# Fitting a minibinder to a DUF1653 surface

An exposed β-sheet poses a mixed chemical problem: a binder must cover low hydrophobic patches, meet backbone hydrogen-bonding groups and accommodate the charges around them. Here that surface belonged to a DUF1653 domain-containing protein from Lachnospiraceae, and the binder was a 64-residue design with two helices joined by a long loop.

Target sequence: MHMEHHIPQKGECYRHFKGNRYQVLAVASHSETAQQLVVYEGLYGEHPVYARPLEQFMSRVDREKYPDTAQEFRFQLEGEDGDPIGEERSLIMEFLDLDTKEEKVEFLQRERMNMTEDFLSAAAMSLDYVENSEDLDLRYEGLMHYLKTLIRFENRRGR

Starting binder: GDLDEDELEMLRPLFEQAFAAILESGAKPKIEFDEDEDDFSKKVLEAFKKFVEKRLKEREKKKS

Modelled complex:
Amino acid sequence: MHMEHHIPQKGECYRHFKGNRYQVLAVASHSETAQQLVVYEGLYGEHPVYARPLEQFMSRVDREKYPDTAQEFRFQLEGEDGDPIGEERSLIMEFLDLDTKEEKVEFLQRERMNMTEDFLSAAAMSLDYVENSEDLDLRYEGLMHYLKTLIRFENRRGR
Amino acid sequence: GDLDEDELEMLRPLFEQAFAAILESGAKPKIEFDEDEDDFSKKVLEAFKKFVEKRLKEREKKKS
């Protein structure tokens, strides 16, 4: 197994090799030069904000200065609390592209482990479903029940 | 900072985007340095710190 270097995105959490954790607030981009600046905040103290060029953010630990560091990159992506925004949008695009409500039910069952607040809100809006809970599991079950109810009404009409 | 004027002009749109993102997030704009940064990154961060400080002072003067 090898690790590929990931390009930072808003909302991702990283561990700096000295131990502190940070969350990306934004990546600023220059339209003509492709230069980028990563803006991030410390998840400690008063949440200080930092900025640095993208290439420096993605750089390796200087092994001559820090020979005992196990971490290869200065900032290592952590998957515990950060969900990539791109993956979340990809799931909603797949859901919206499905032709039938039966396919949408099957999608929701298949992707249950990947359900997020943002996905469920977008999916509910697409179906004109008004959510009535803040609990993620209850929101999923409510959406699923609503879809299955719509399918039953349609099947009753289409003998 | 020792960035020349061409380099600063190139960076200004990035600094505007970064500052706007900090304000929208509600985060405290406190720019800090890491001692093991390369020379170019240090110059960029110093310039950004000065940019942020200038903008914050301007916002304080507009209070009435």

Every structure below was predicted, and every outcome came from comparing computed interface scores, with nothing measured. Each variant was made from the parent, the best design at that point. Residues belong to the binder unless identified as the target's.

## 1. F48L

F48L, in helix 2, left predicted affinity about the same and was not kept. Phenylalanine had rested on target A51, which leucine only grazed, while E24 gained a salt bridge to target K10. The aromatic ring appeared dispensable here.

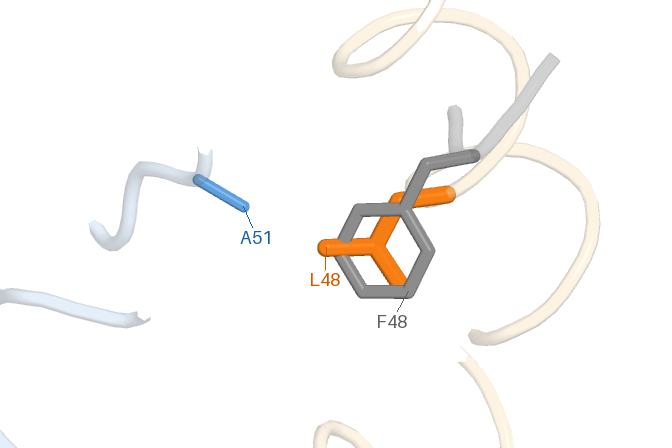
F48L beside target A51, with the old side chain gray, the new one orange and target residues blue. Dashes in these pictures mark polar contacts in a single prediction; the text goes by what most predictions agree on, which may be fewer bonds.

## 2. P13H, D36E, F48M

Together, P13H, D36E and F48M were inferior by the score. In the parent, P13 met target H30, F48 met target A51, and loop residue D36 lay against target Y66 while pairing with target R74. The variant could not be placed reliably, leaving the responsible change unknown.

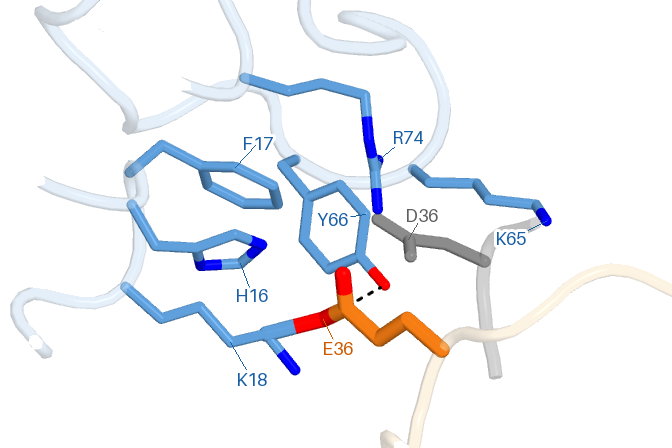
D36E near target H16, F17, Y66 and R74.

## 3. D36Q

Predicted affinity decreased with D36Q alone. Glutamine is longer than aspartate and lacks the charge that paired with target R74. Losing that salt bridge was a plausible cause, although the variant's binding geometry was uncertain.

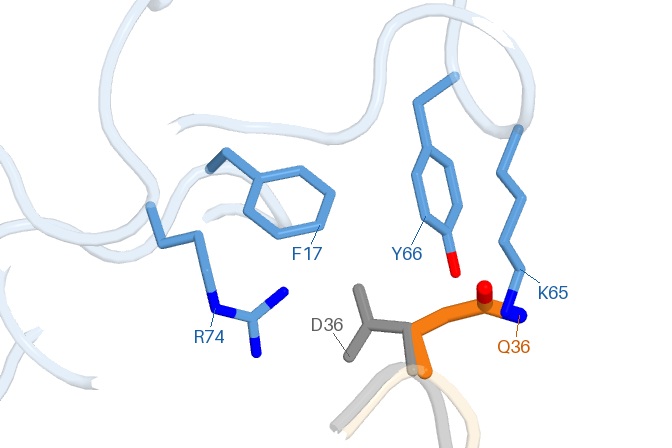
D36Q laid onto the parent's pose, near target F17, Y66 and R74.

## 4. L11W

L11W, in helix 1, increased predicted affinity and gave a new parent. Leucine had only brushed target Q35, whereas tryptophan spread across target Q35, L37 and P53. The broad indole probably buried surface that leucine could not reach. Elsewhere, M10 replaced P13 against target H30, and K30 lost its backbone hydrogen bond to target V49.

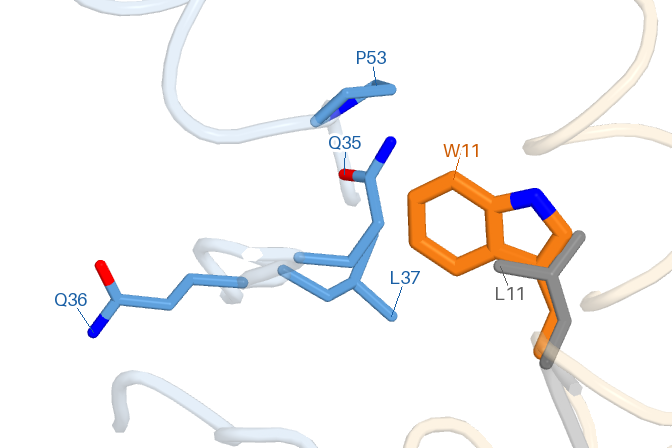
L11W beside target Q35, L37 and P53.

## 5. M10S, A18W, S41L

The combination of M10S, A18W and S41L was far inferior by the score, with no dependable placement. Serine shortened a side chain that had covered target H30 and Q35. The other changes added bulk where A18 skimmed target A28, L37 and V39, and where S41 skimmed target R52, P53 and Q56. Either lost coverage or crowding could have contributed.

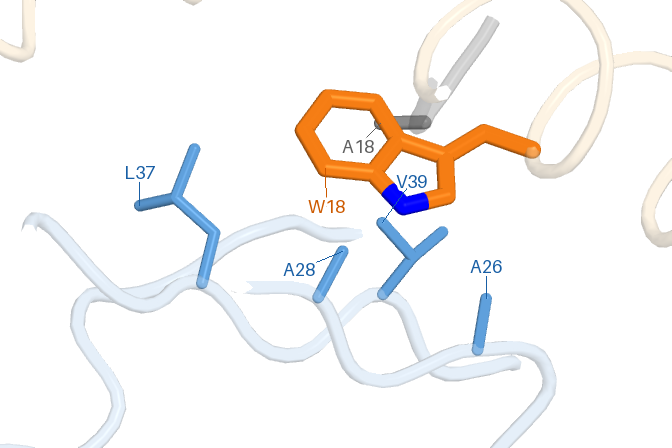
A18W among target A26, A28, L37 and V39.

## 6. F15I, K28L, L45Y

With F15I, K28L and L45Y, predicted affinity decreased sharply. The parent had set F15 against target L37, paired K28 with target E46 and laid L45 on target A51. Leucine could not preserve that salt bridge, but the modelled complex was too uncertain to separate the effects.

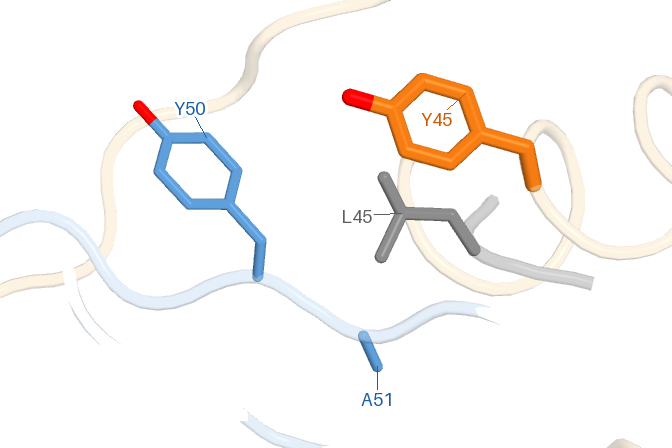
L45Y beside target Y50 and A51.

## 7. E32F

The loop change E32F scored about level with the parent and was dropped. Both side chains lay against target P48 and Y50, and the backbone hydrogen bond to target V49 persisted. Backbone placement seemed to matter more here than charge.

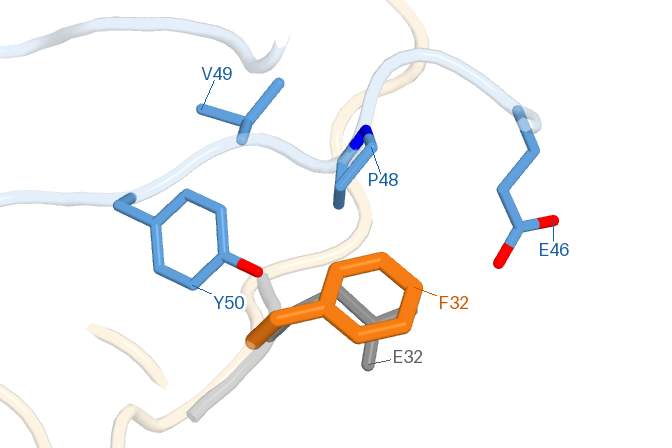
E32F alongside target P48, V49 and Y50.

## 8. L14F, V44L, L45V

L14F, V44L and L45V produced a large decrease in predicted affinity. L14 had fitted against target A28, S29, H30 and Q35; phenylalanine retained only target A28 and H30. Residue 44 switched from target P53 to target L37, while valine at 45 still met target A51.

Despite some new contacts, M10 lost target H30 and Q35, and W11 lost target P53. Preserving hydrophobicity while altering shape apparently disturbed the neighbors' fit.

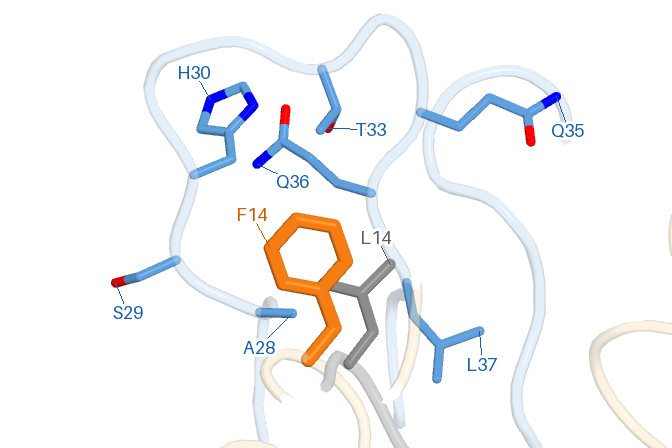
L14F among target A28, S29, H30 and Q35.

## 9. F15H, E37L, D38G

The variant carrying F15H, E37L and D38G was far inferior by the score, and its position on the target was unresolved. It put a polar ring where F15 had met target L37, removed the charge that paired E37 with target R52, and deleted the side chain touching target Q56. Any of these might have mattered.

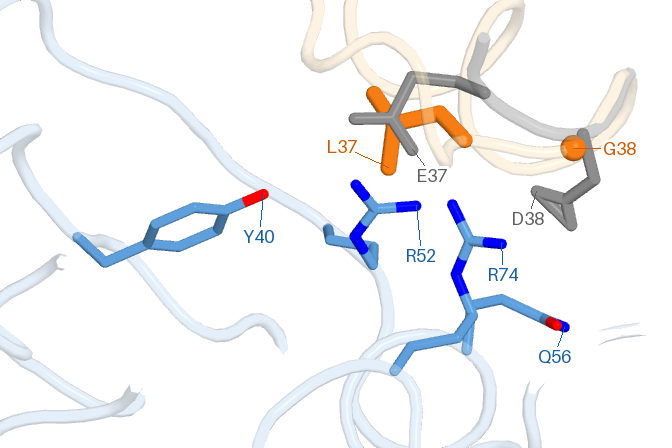
E37L and D38G laid onto the parent's pose, near target R52 and Q56.

## 10. E37M

Predicted affinity increased with E37M, which joined L11W in the parent. Methionine gave up the salt bridge to target R52 but stayed against that residue, whose long aliphatic stem can suit a nonpolar partner. Neighboring D36 traded a hydrogen bond to target Y66 for one to target H16, and settled against target H16 and F17. The benefit may have come from this reseating of the loop.

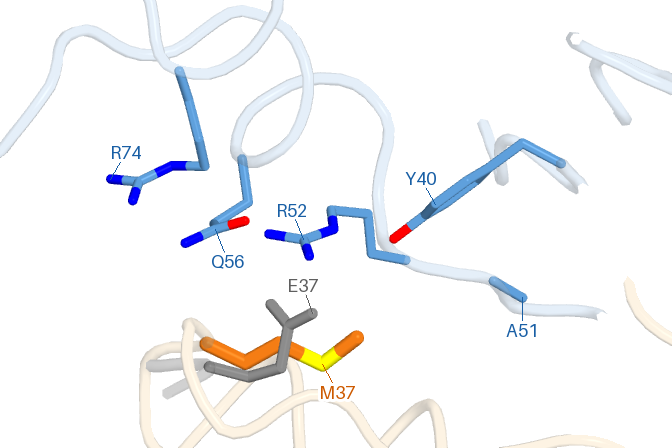
E37M near target Y40, R52 and Q56.

## 11. L14M, A21P, K28Y

A steep decrease in predicted affinity followed L14M, A21P and K28Y. These replaced the leucine fitted around target A28 and H30 and the lysine paired with target E46. They also put proline, which cannot donate a backbone hydrogen bond, into helix 1 near target A26. No trustworthy complex emerged to distinguish these possible causes.

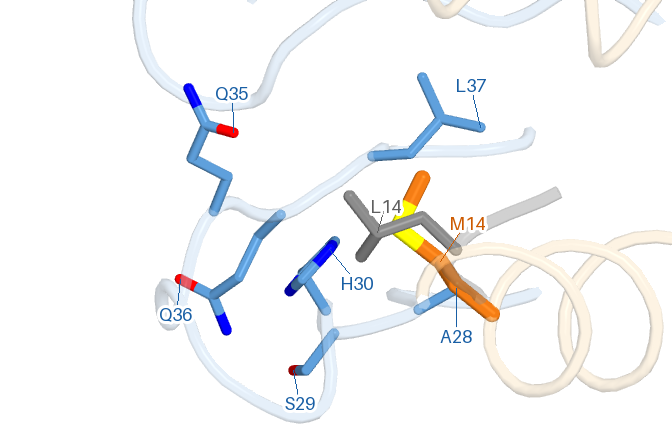
L14M near target A28, S29, H30 and Q35.

## 12. M10H, Q17N, E35I

M10H, Q17N and E35I were collectively far inferior by the score, and docking was uncertain. M10 had covered target H30 and Q35, Q17 had hydrogen-bonded to the backbone of target S29, and E35 had lacked a stable partner. Asparagine may have been too short for that bond, but it was not tested alone.

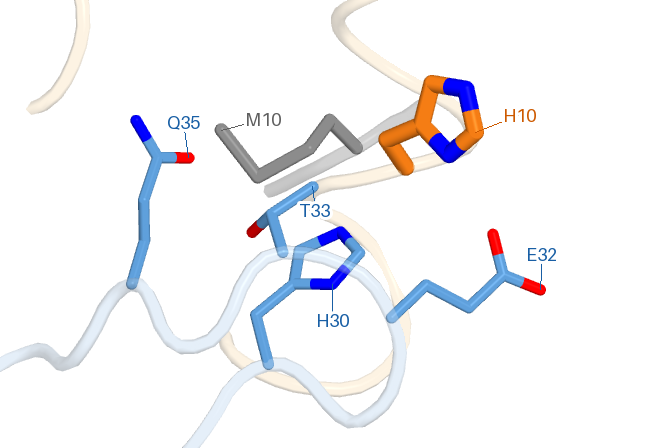
M10H near target H30, T33 and Q35.

## 13. A18P, A27G, F33L

Predicted affinity decreased greatly with A18P, A27G and F33L. Proline pressed against target A28, L37 and V39, residue 27 remained peripheral, and residue 33 lost its light contact with target Y50. The binder shifted, gaining some contacts but separating M10 from target H30 and Q35, and W11 from target L37. Distortion of helix 1 by proline was one possible explanation.

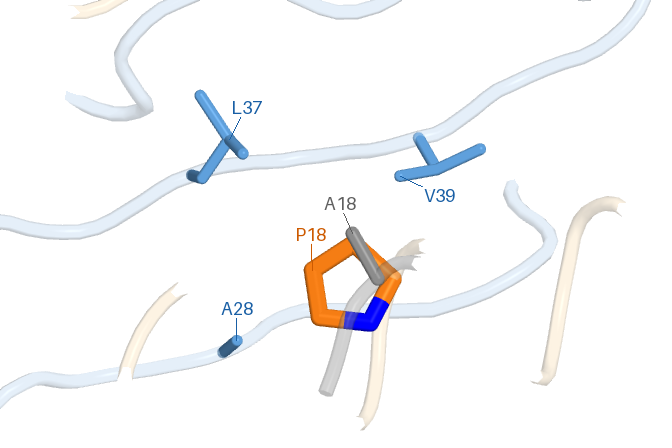
A18P facing target A28, L37 and V39.

## 14. D4S, E32H, L45A

D4S, E32H and L45A were superior by the score, and all were carried forward. Residue 4 had no persistent partner before or after. Histidine kept glutamate's contacts with target P48 and Y50 and the backbone bond to target V49, while alanine largely withdrew from target A51. These contacts did not explain the gain, and no single change could be credited.

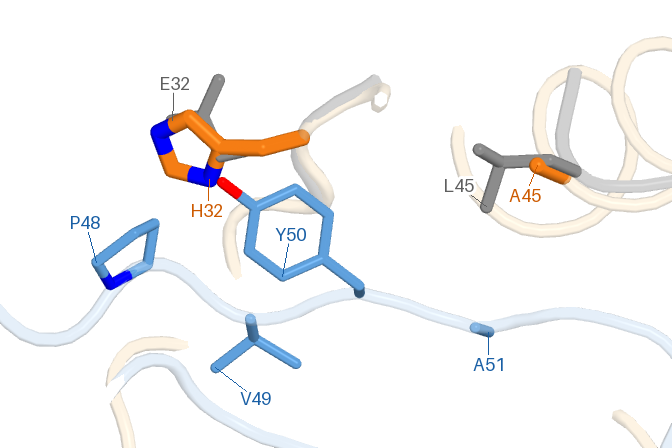
E32H and L45A beside target P48, V49, Y50 and A51.

## 15. K30F

K30F made no appreciable difference to predicted affinity, so the parent stood. Lysine and phenylalanine alike only grazed target V49, suggesting that this loop position offered little surface to bury. A new salt bridge between E35 and target K18 brought no evident net advantage.

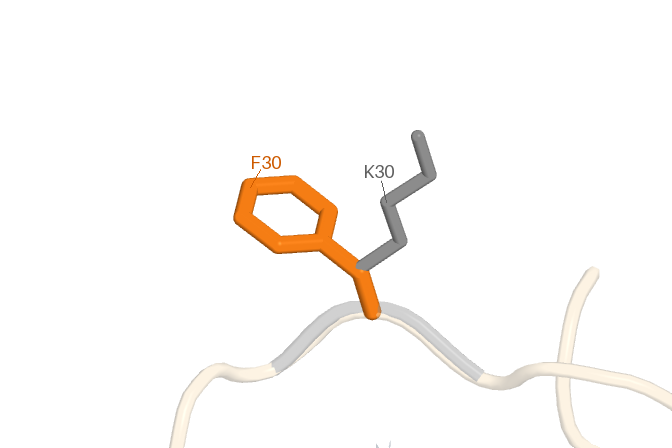
K30F, with the old binder laid onto the new pose and no target residue close enough to draw.

## 16. S25A, F33L, M37I

The score was essentially unchanged by S25A, F33L and M37I, which were not retained. Residues 25 and 33 still brushed target L25 and Y50, respectively, and isoleucine took over methionine's contact with target R52. Gains elsewhere, including a D34 hydrogen bond to target Y40, may have offset contacts lost by M10 and F40.

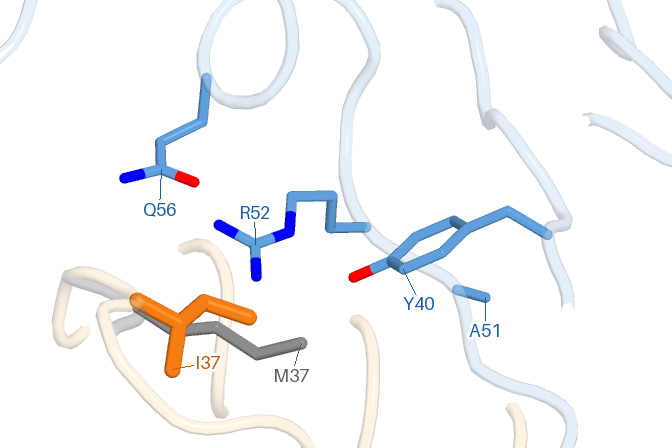
M37I near target Y40, R52 and Q56.

## 17. M10T, L14G, S41F

M10T, L14G and S41F decreased predicted affinity. Glycine surrendered most of L14's contacts, threonine formed hydrogen bonds with target H30 and S31, and phenylalanine reached target Q35 and P53. In the shifted complex, W11 left target L37 and P53 for the patch L14 had occupied, and F15 also lost target L37. The new contacts apparently did not repay these losses.

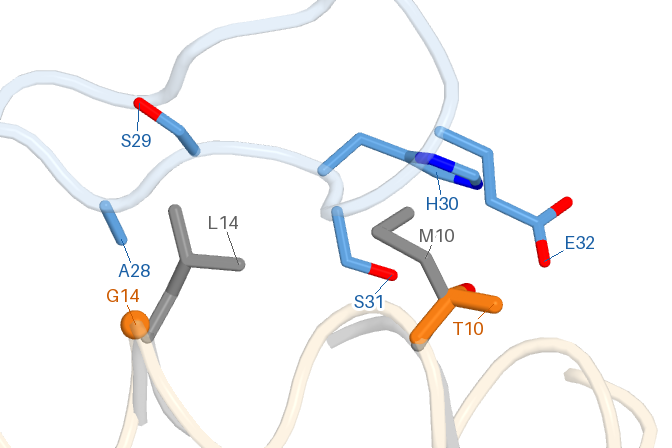
M10T and L14G near target A28, S29, H30 and S31, with the old binder laid onto the new pose.

## 18. M10R

Predicted affinity held roughly steady with M10R, and the parent kept methionine. Arginine made only glancing contact with target H30 and Q35, and the backbone hydrogen bond to target H30 disappeared. M10's contacts therefore seemed replaceable, making their loss alone a weak explanation for earlier decreases.

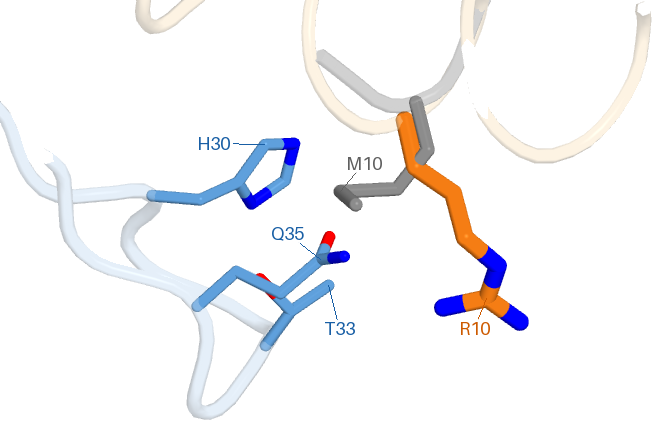
M10R beside target H30, T33 and Q35.

## 19. S41M

S41M, in helix 2, was far inferior by the score. Serine had sat against target P53; methionine also reached target R52 and Q56, while D36 lost its close packing with target R74. Added bulk may have displaced the loop. Leucine and phenylalanine here had also appeared in inferior variants, consistent with limited room.

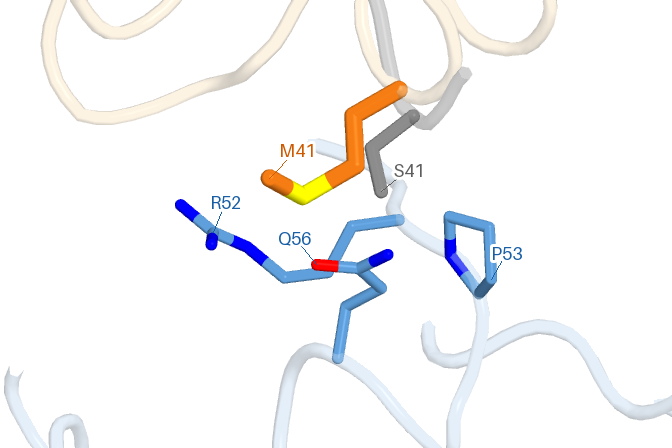
S41M among target R52, P53 and Q56.

## The resulting design and what the target wants

Variant 14 was the best overall and far superior to the start by the score, with a confidently predicted interface. It carried D4S, L11W, E32H, E37M and L45A.

Final binder: GDLSEDELEMWRPLFEQAFAAILESGAKPKIHFDEDMDDFSKKVAEAFKKFVEKRLKEREKKKS

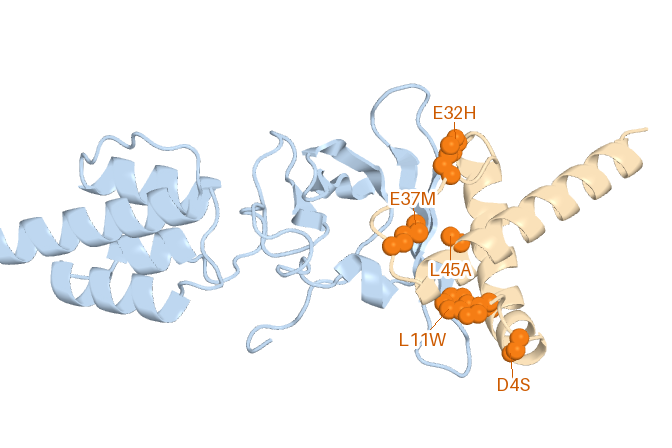
The final complex, with the target pale blue, the binder pale orange and side chains that differ from the start as orange spheres.

On helix 1, the predictions favored a large aromatic at 11, spanning target Q35, L37 and P53. Beside it, L14, F15 and I22 supplied hydrophobic coverage, and Q17 bonded to the backbone of target S29. Keeping these was the cautious choice, although 14, 15 and 17 were changed only in combinations and 22 never was.

In the loop, the predictions favored aspartate at 36, near target H16, R52 and R74, and a nonpolar side chain such as methionine at 37, against target R52. Position 32 accepted varied side chains while its backbone paired with target V49. K28 and D34 supplied charges complementary to target E46 and R52.

On helix 2, F40, S41 and V44 covered target P53, with small serine favored at 41, while 45 and 48 tolerated some trimming. The clearest things to avoid were bulk at 41 and a neutral replacement for D36. Prolines within helix 1 and replacements for L14 also looked unfavorable, though only on the evidence of combined changes.